Mutating an antibody Fv against Holliday junction resolvase

A tyrosine on a loop of the target, Holliday junction resolvase, sits where the VH and VL chains of the starting antibody meet. VH reaches the surrounding loops, while VL also covers a helical face rich in arginine and lysine.

Target sequence: MMKYSKRKGYLAERKVRMILNKHGWTTVRSGGSLGSADLVCLWRGRCILIQVKSTSKSALYTSRIPKEIQGFPLYVVVDFGYGNIRVFKPGEKATESGGVPLSKFLKTFKTAVNSA

Starting design: VH: DVQLQESGPSLVKPSQTLSLTCSVTGDSIKDNRFSWIRKFPGNRLEYMGYVSSNDVTYYNPSLKSRISITRDTSKNQYYLDLNSVTTEDTATYYCANDSLEYWGQGTLVTVSA VL: DIVLTQSPATLSVTPGNSVSLSCRASQSVGDDLHWYQQKSHESPRLLIKYASILESGIPSRFRGRGRGTRFRLSINSVETEDFGMYFCQQSKTLPVTFGGGTKLEIK

Here is the predicted structure of the unmutated complex.
Amino acid sequence: MMKYSKRKGYLAERKVRMILNKHGWTTVRSGGSLGSADLVCLWRGRCILIQVKSTSKSALYTSRIPKEIQGFPLYVVVDFGYGNIRVFKPGEKATESGGVPLSKFLKTFKTAVNSA
Amino acid sequence: DVQLQESGPSLVKPSQTLSLTCSVTGDSIKDNRFSWIRKFPGNRLEYMGYVSSNDVTYYNPSLKSRISITRDTSKNQYYLDLNSVTTEDTATYYCANDSLEYWGQGTLVTVSA
Amino acid sequence: DIVLTQSPATLSVTPGNSVSLSCRASQSVGDDLHWYQQKSHESPRLLIKYASILESGIPSRFRGRGRGTRFRLSINSVETEDFGMYFCQQSKTLPVTFGGGTKLEIK
Repeated sequence: MMKYSKRKGYLAERKVRMILNKHGWTTVRSGGSLGSADLVCLWRGRCILIQVKSTSKSALYTSRIPKEIQGFPLYVVVDFGYGNIRVFKPGEKATESGGVPLSKFLKTFKTAVNSA
Repeated sequence: DVQLQESGPSLVKPSQTLSLTCSVTGDSIKDNRFSWIRKFPGNRLEYMGYVSSNDVTYYNPSLKSRISITRDTSKNQYYLDLNSVTTEDTATYYCANDSLEYWGQGTLVTVSA
Repeated sequence: DIVLTQSPATLSVTPGNSVSLSCRASQSVGDDLHWYQQKSHESPRLLIKYASILESGIPSRFRGRGRGTRFRLSINSVETEDFGMYFCQQSKTLPVTFGGGTKLEIK
């Protein structure tokens, strides 16, 4: 039987992957080979990296997480529970009312790329 | 070991404010989220809301603007205020931690003229 | 709000027999469904979290299964201390909601 802390992290990653898939992204788990990044996320020639965190607290520090790996941006996605999944840049204090909801981030990301 | 204990009046008159205290021992409330839940006669459970670190709150829309959940970290206590009560607010009130893993003993509050 | 429907409302069983309780959600809750036991004049006791994870200190005769909209709680070889109310609870979406309960009583 999987330990509670490992299963909670696994469930959070799966929720994040399902949302990305719904928005047309292909996701691959890094399996530990990319240090801080948990997910490699691909969409139309673009790549972003994601570290997934899950917490029952209203705030989480994201110190010492790199802003990119090999030129690809790394974002911190925090599951605060109750469907509240939010995106932060490394170094931001992650709060349950801060950052951007993941679905909104993905829609905004697509709009910004299409307009370039 | 985390322990929660509700306290407050057991009888409240209609139109008054129901005020309850939850005292927490065995852990600090400073960095944690805590909830209020109530159980009506007939075994229906209702989630009322939470207060969390930095005083961020959530309130069930079913309670509209009647509910307030606050805390005092120096006393390690958090509080429920429910305004303008009616007999329909008669219930056993529980405080609980975020995951609803630890519950207080519950306190029955009767709203009656 | 996500409605949780529990069935049956009452389940009569002789100790030593096994039972299964149902909880159905009005929309998917993923794995964010939890099971509680509540005996008369006691607070709810968490049994199963995230559909299938047994809470520390809960006997292994309790087992949870399901995902999405359909969930079951099984009790193998019911013991006399198992009689009481059982509630499911979802944490996928606020507000948190509970099922109406199943009463497990001695036959």

All structures and binding effects here come from computer models, not measurements. Numbering is sequential along each chain rather than by an antibody scheme. Binder residues carry VH or VL, and residues without a prefix are the target's. Each variant is made from, and compared with, the baseline: the best design so far.

Is VH R33Y + VH D98N + VL S52D predicted to bind better than the baseline, worse, or the same? Worse. In the baseline, VH R33 in CDR-H1 lies against Y82, hydrogen-bonds to the F80 backbone and forms a salt bridge with E96. VH D98 in CDR-H3 makes a backbone hydrogen bond to Y82, and VL S52 in CDR-L2 grazes R7. The variant has no reliable pose, so contacts cannot show which mutation matters.

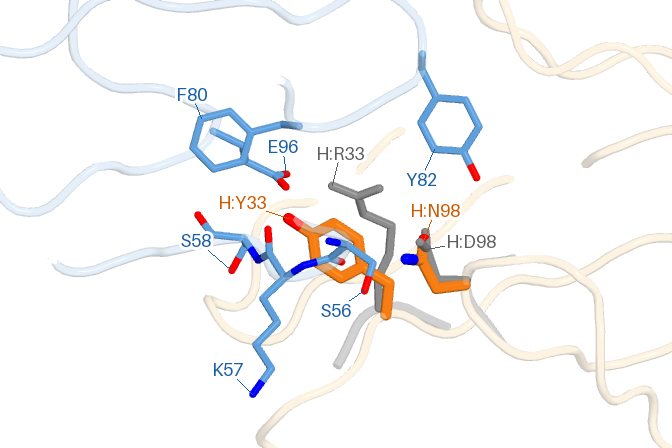
VH R33Y + VH D98N on the baseline pose near F80, Y82 and E96, with old side chains gray, new ones orange and target residues blue. Throughout, dashed lines are the polar contacts of just the one model drawn; the text goes by what most predictions agree on, which may be fewer bonds.

Is VH R33H + VH D98S + VL Y50F neutral for predicted binding? No, it is detrimental. VL Y50 in CDR-L2 rests against Y4 and L11, and phenylalanine keeps its ring. Histidine at VH 33, shorter and mostly uncharged, may give up the E96 salt bridge without compensation, though the new interface is too uncertain to tell.

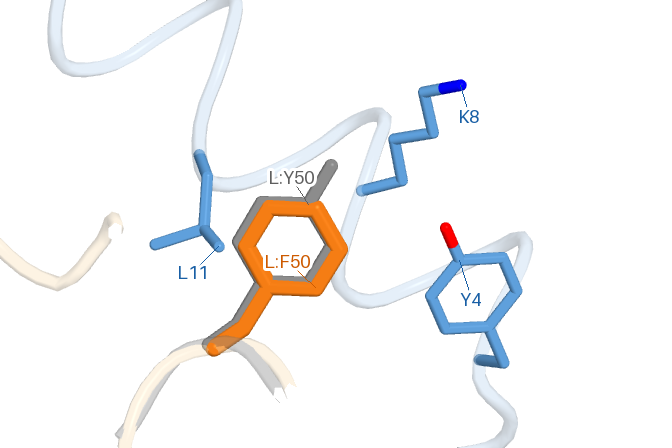
VL Y50F on the baseline pose, beside Y4, K8 and L11.

Is VH N32R + VH R33E + VL L94I expected to increase affinity? No, a decrease is expected. VH N32 brushes K57, and VL L94 in CDR-L3 touches Y82. No dependable pose emerges, but repulsion is plausible: arginine arrives near K57 and glutamate near E96.

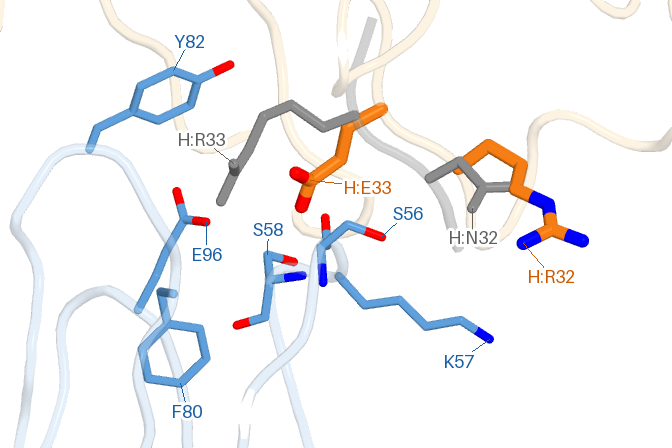
VH N32R + VH R33E on the baseline pose, near K57 and E96.

Judge VH R33Y + VH S53L + VL V96M: does predicted binding drop? Yes, it drops. VH S53 in CDR-H2 hydrogen-bonds to S58, and VL V96 in CDR-L3 sits against Y82. Leucine removes a hydroxyl and methionine adds length. Either could hurt, as could the VH 33 change, but the variant cannot be placed with confidence.

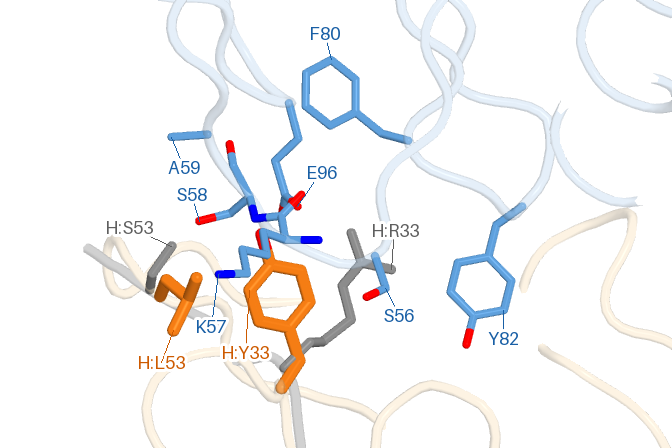
VH R33Y + VH S53L on the baseline pose, near S58 and Y82.

Is VL Y50T + VL S52F + VL K92R better, worse, or the same for modelled binding? About the same, so the baseline stays. The pose shifts: VL T50 keeps L11 but loses Y4, VL F52 leans on R14, and VL D31 slips off L11. VL 92 in CDR-L3 retains its backbone hydrogen bond with G83. The gains and losses may cancel.

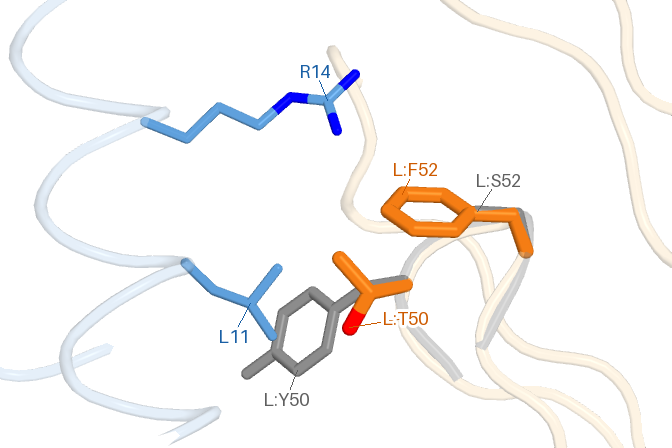
VL Y50T + VL S52F beside L11 and R14, with the old binder laid onto the new pose.

Is VH Y50N + VH S52H + VL D31M a neutral change? No, it is predicted to harm binding. In CDR-H2, VH Y50 hydrogen-bonds to E96, and VH S52 skims S58 and E96. VL D31 in CDR-L1 touches L11 and pairs with R14. Asparagine may be too short to reach E96, although there is no trustworthy pose to check.

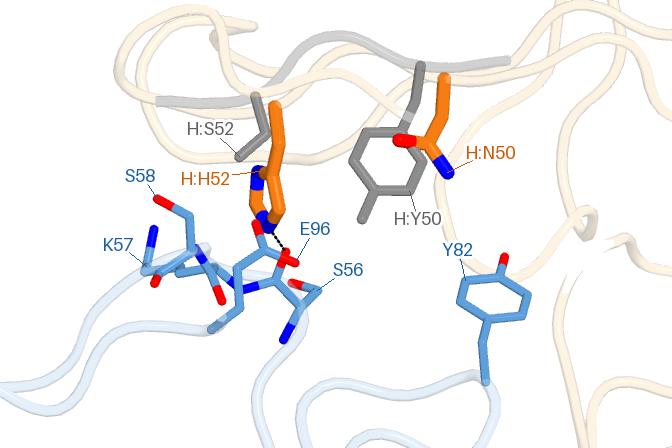
VH Y50N + VH S52H near S58, Y82 and E96.

Is VH V56K + VL D31N + VL S91G expected to raise affinity? No, it is expected to fall. VH V56 in CDR-H2 contacts E96, and VL S91 in CDR-L3 contacts Y82. Lysine might seem to suit E96, but the variant also removes the charge facing R14 and a side chain beside Y82. Its own contacts are unresolved.

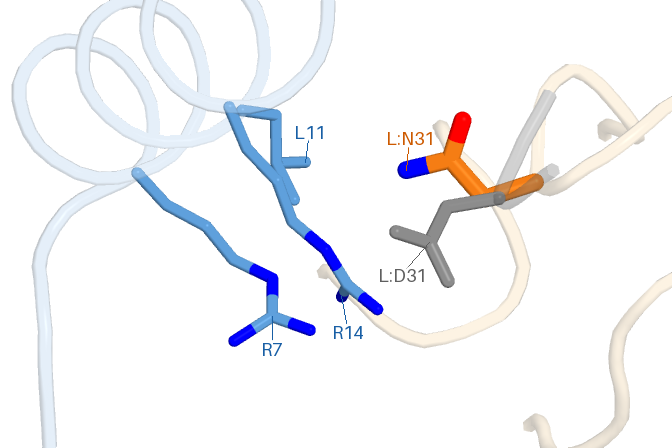
VL D31N beside R7, L11 and R14.

Judge VH V56G + VL D32Y + VL V96P: does computed binding weaken? Yes, it weakens. VL D32 in CDR-L1 forms a salt bridge with K15, which tyrosine cannot reproduce. Glycine and proline may also disturb the packing at E96 and Y82, but no convincing pose separates these effects.

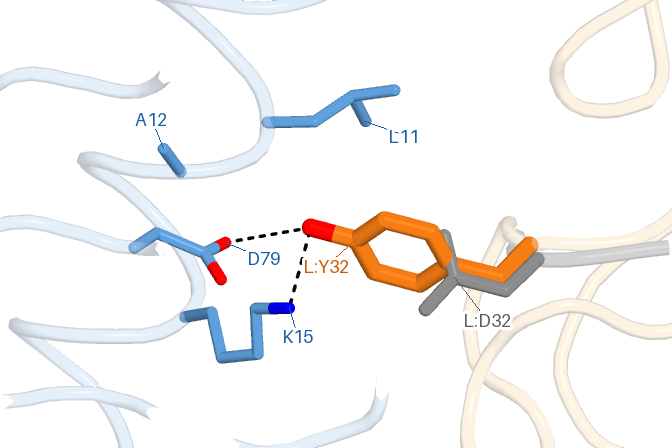
VL D32Y near L11, K15 and D79.

Is VH R33W + VH S53E + VH N54E predicted to be better, worse, or the same? Worse. VH N54 in CDR-H2 only grazes K93. Tryptophan may be too bulky beside Y82, and glutamate may fit poorly where serine bonds to S58. Both are guesses, as the binding geometry is uncertain.

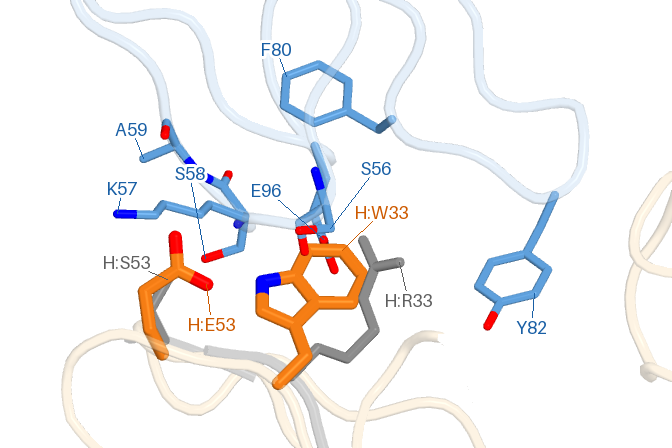
VH R33W + VH S53E on the baseline pose, near S58, Y82 and E96.

Is VH Y50R + VH S52Q + VH D98S neutral as far as modelled binding goes? No, it is detrimental. Arginine could in principle pair with E96, but it displaces an existing hydrogen-bond partner, and glutamine adds bulk nearby. Without a credible pose, the cause stays open.

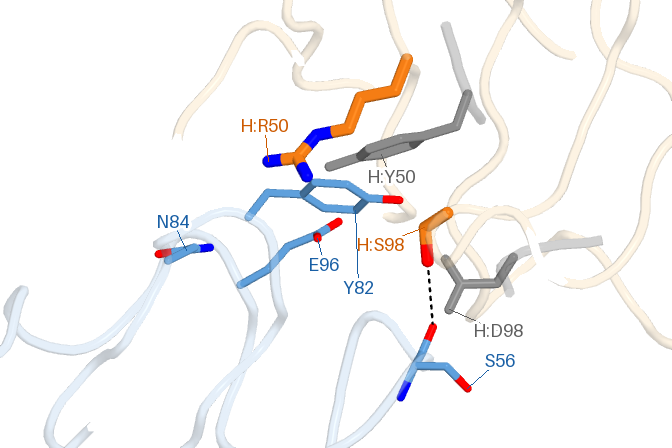
VH Y50R + VH D98S near S56, Y82 and E96.

Is VL D31Q + VL S52D + VL K92Y expected to increase affinity? Yes, an increase is expected, and this becomes the baseline. VL D52 turns a glancing contact with R7 into a salt bridge. VL Q31 stays against L11 and trades the R14 salt bridge for a hydrogen bond. VL Y92 keeps the backbone bond with G83, while VH Y50 gains contact with Y82. Adding an acid at R7 and removing a lysine plausibly suit this basic surface, though no mutation is tested alone.

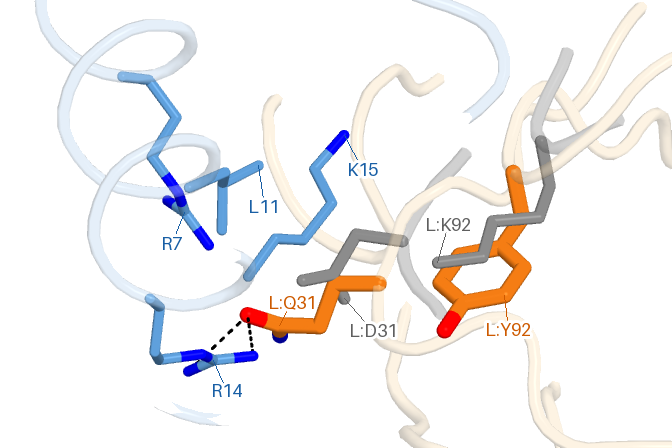
VL D31Q + VL K92Y with L11, R14 and K15.

Judge VL D32A + VL I53G + VL S91A: does predicted binding drop? Yes, sharply. In the baseline, VL D32 pairs with K15, VL I53 in CDR-L2 lies along R7, and VL S91 meets Y82. Trimming these side chains probably removes support on both helix and loop, and no reliable pose remains.

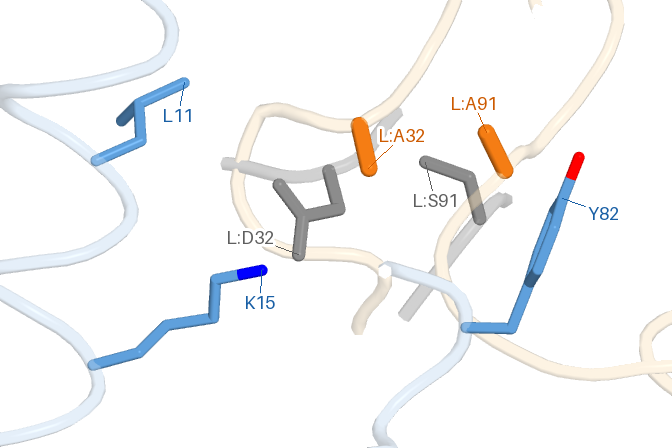
VL D32A + VL S91A near L11, K15 and Y82.

Is VH D98N + VL Q31E + VL Y92K better, worse, or the same for predicted binding? Worse. In the current baseline, VH D98 also pairs with K8 and touches S56; asparagine keeps only the backbone bond to Y82. VL E31 forms a salt bridge with R14, and VL K92 still bonds to G83. Elsewhere, VH N32 gains contact with K57 and VH S53 loses its backbone bond to S58. The losses, perhaps with the returning positive charge, seem to outweigh the gains.

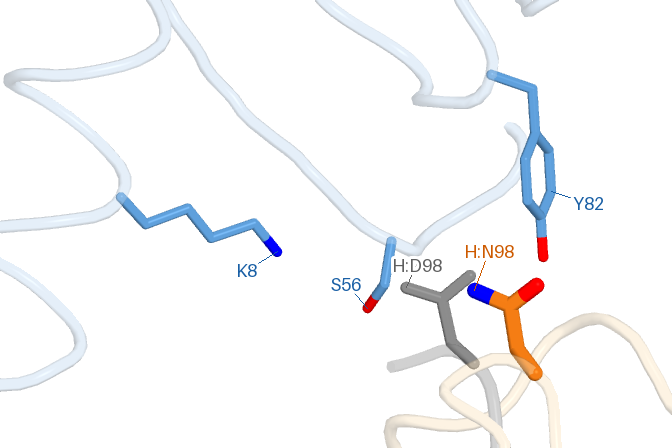
VH D98N beside K8, S56 and Y82.

Is VH V56K + VL D32E + VL S91Y neutral for computed binding? No, it is strongly detrimental. Glutamate keeps the charge facing K15 but lengthens its reach, tyrosine may crowd Y82, and lysine replaces the compact valine against E96. The modelled complex is too uncertain to apportion blame.

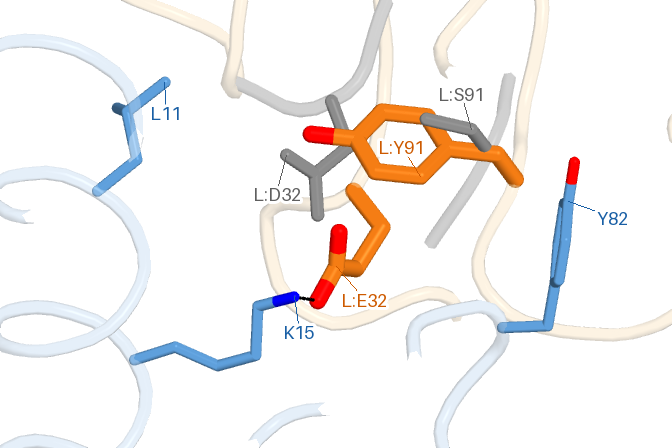
VL D32E + VL S91Y near L11, K15 and Y82.

Is VH D27E + VH R33Q + VH D98G expected to raise affinity? No, a large decrease is expected. VH D27 in CDR-H1 has no steady target contact, whereas the other mutations remove the charges that pair with E96 and K8. Those losses, if nothing offsets them, are the likelier cause, but the new contacts are unknown.

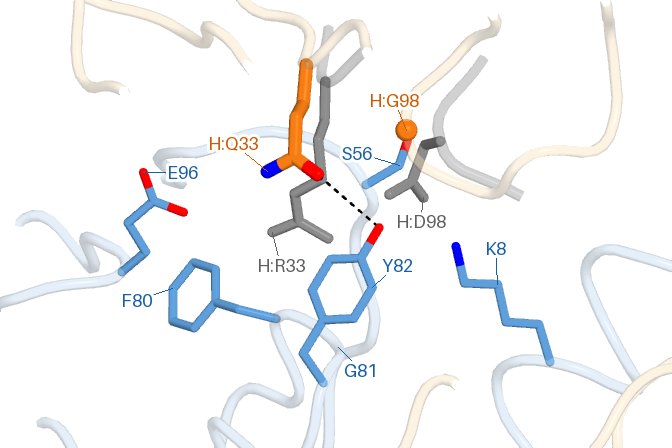
VH R33Q + VH D98G near K8, Y82 and E96.

Judge VH R33S + VH S52R + VL L94I: does modelled binding fall? Yes, steeply. VH S52 hydrogen-bonds to E96 in this baseline, and arginine may not fit in its place. Serine at VH 33 offers little surface to Y82, whose neighbor VL 94 also changes shape. The variant finds no well-defined pose.

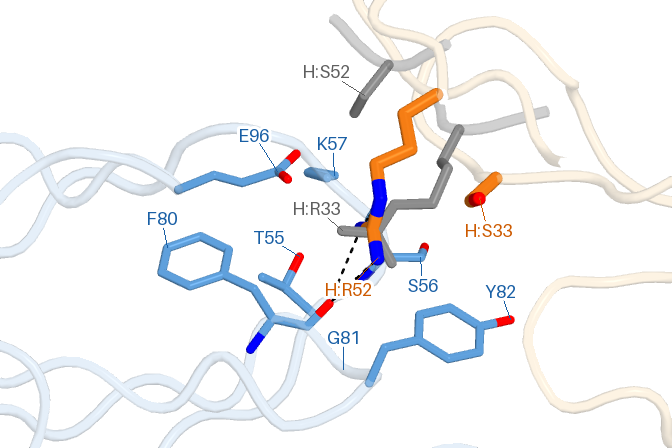
VH R33S + VH S52R near F80, Y82 and E96.

Is VH R33Y + VH F34N + VH V56I predicted to bind better, worse, or the same? Far better, and it becomes the baseline. VH Y33 gives up the E96 salt bridge but keeps the bond to the F80 backbone and nestles among S56, K57, S58, Y82 and E96. VH I56 reaches S97 as well as E96. VH 34 has no steady contact before or after, so any effect is probably indirect, perhaps through the shape of CDR-H1.

The pose shifts, letting VH D27 pair with K57 and the VH D31 backbone bond with that of S58. Against this, VH K30 approaches the like-charged K93 and VH Y50 leaves Y82. Since VH R33Y also appears in two variants with weaker predicted binding, its value seems to depend on the residues that accompany it.

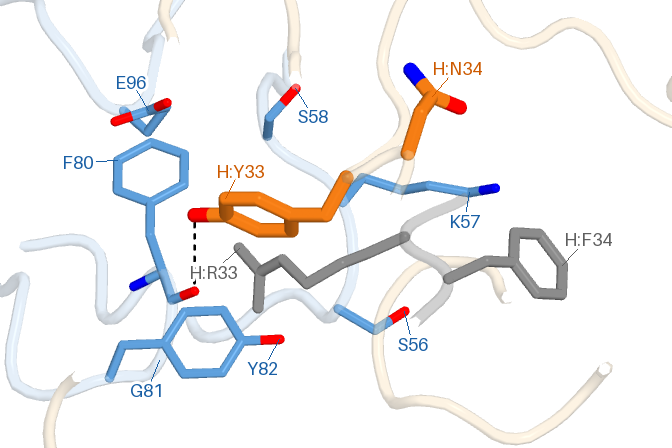
VH R33Y + VH F34N near S56, K57, S58, F80, Y82 and E96.

Is VH N54I + VL Y50N + VL L94V neutral for predicted binding? No, it is highly detrimental. VL Y50 now hydrogen-bonds to K8 besides covering Y4 and L11, VL L94 touches Y82, and VH N54 just brushes T95. Smaller VL side chains may leave those surfaces uncovered, though no firm pose confirms it.

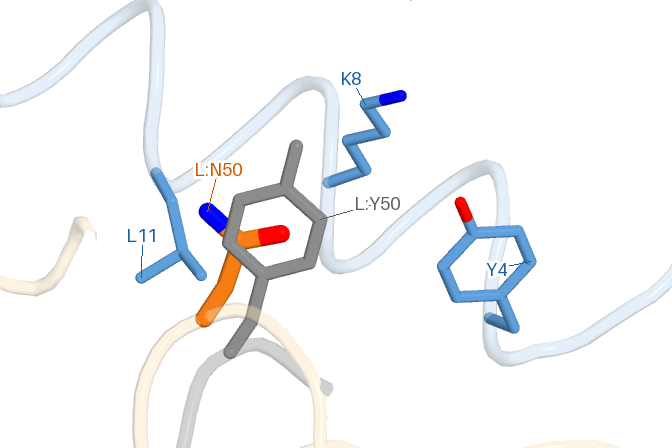
VL Y50N beside Y4, K8 and L11.

The best design overall carries VH R33Y + VH F34N + VH V56I + VL D31Q + VL S52D + VL K92Y. It is predicted to bind far better than the start, with moderate confidence in the modelled interface.

Final design: VH: DVQLQESGPSLVKPSQTLSLTCSVTGDSIKDNYNSWIRKFPGNRLEYMGYVSSNDITYYNPSLKSRISITRDTSKNQYYLDLNSVTTEDTATYYCANDSLEYWGQGTLVTVSA VL: DIVLTQSPATLSVTPGNSVSLSCRASQSVGQDLHWYQQKSHESPRLLIKYADILESGIPSRFRGRGRGTRFRLSINSVETEDFGMYFCQQSYTLPVTFGGGTKLEIK

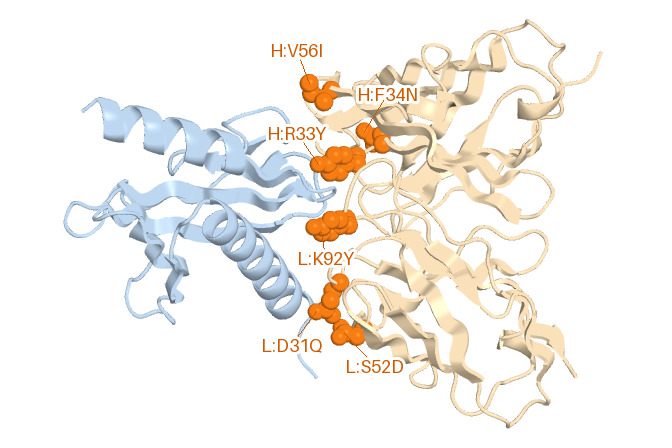
The final complex, with the target pale blue, the binder pale orange and side chains that differ from the start as orange spheres.

The predictions favor a binder that surrounds Y82, using tyrosine at VH 33, a small serine at VL 91, and leucine and valine at VL 94 and VL 96. That tyrosine is favored in the company of VH N34 and VH I56. Nearby, the hydroxyls of VH Y50, VH S52 and VH S53 supply hydrogen bonds to E96 and S58.

The target's basic residues favor well-placed acids: VL D52 for R7, VL D32 for K15, and VH D27 and VH D98 for K57. Neutral VL Q31 suffices at R14, while VL Y50 and VL I53 cover the helical face around Y4. Because the mutations come in groups, the cautions are tentative, but the predictions disfavor removing the acids at VL 32 and VH 98, enlarging the serines at VH 52, VH 53 and VL 91, placing lysine at VH 56, and thinning the packing around Y82.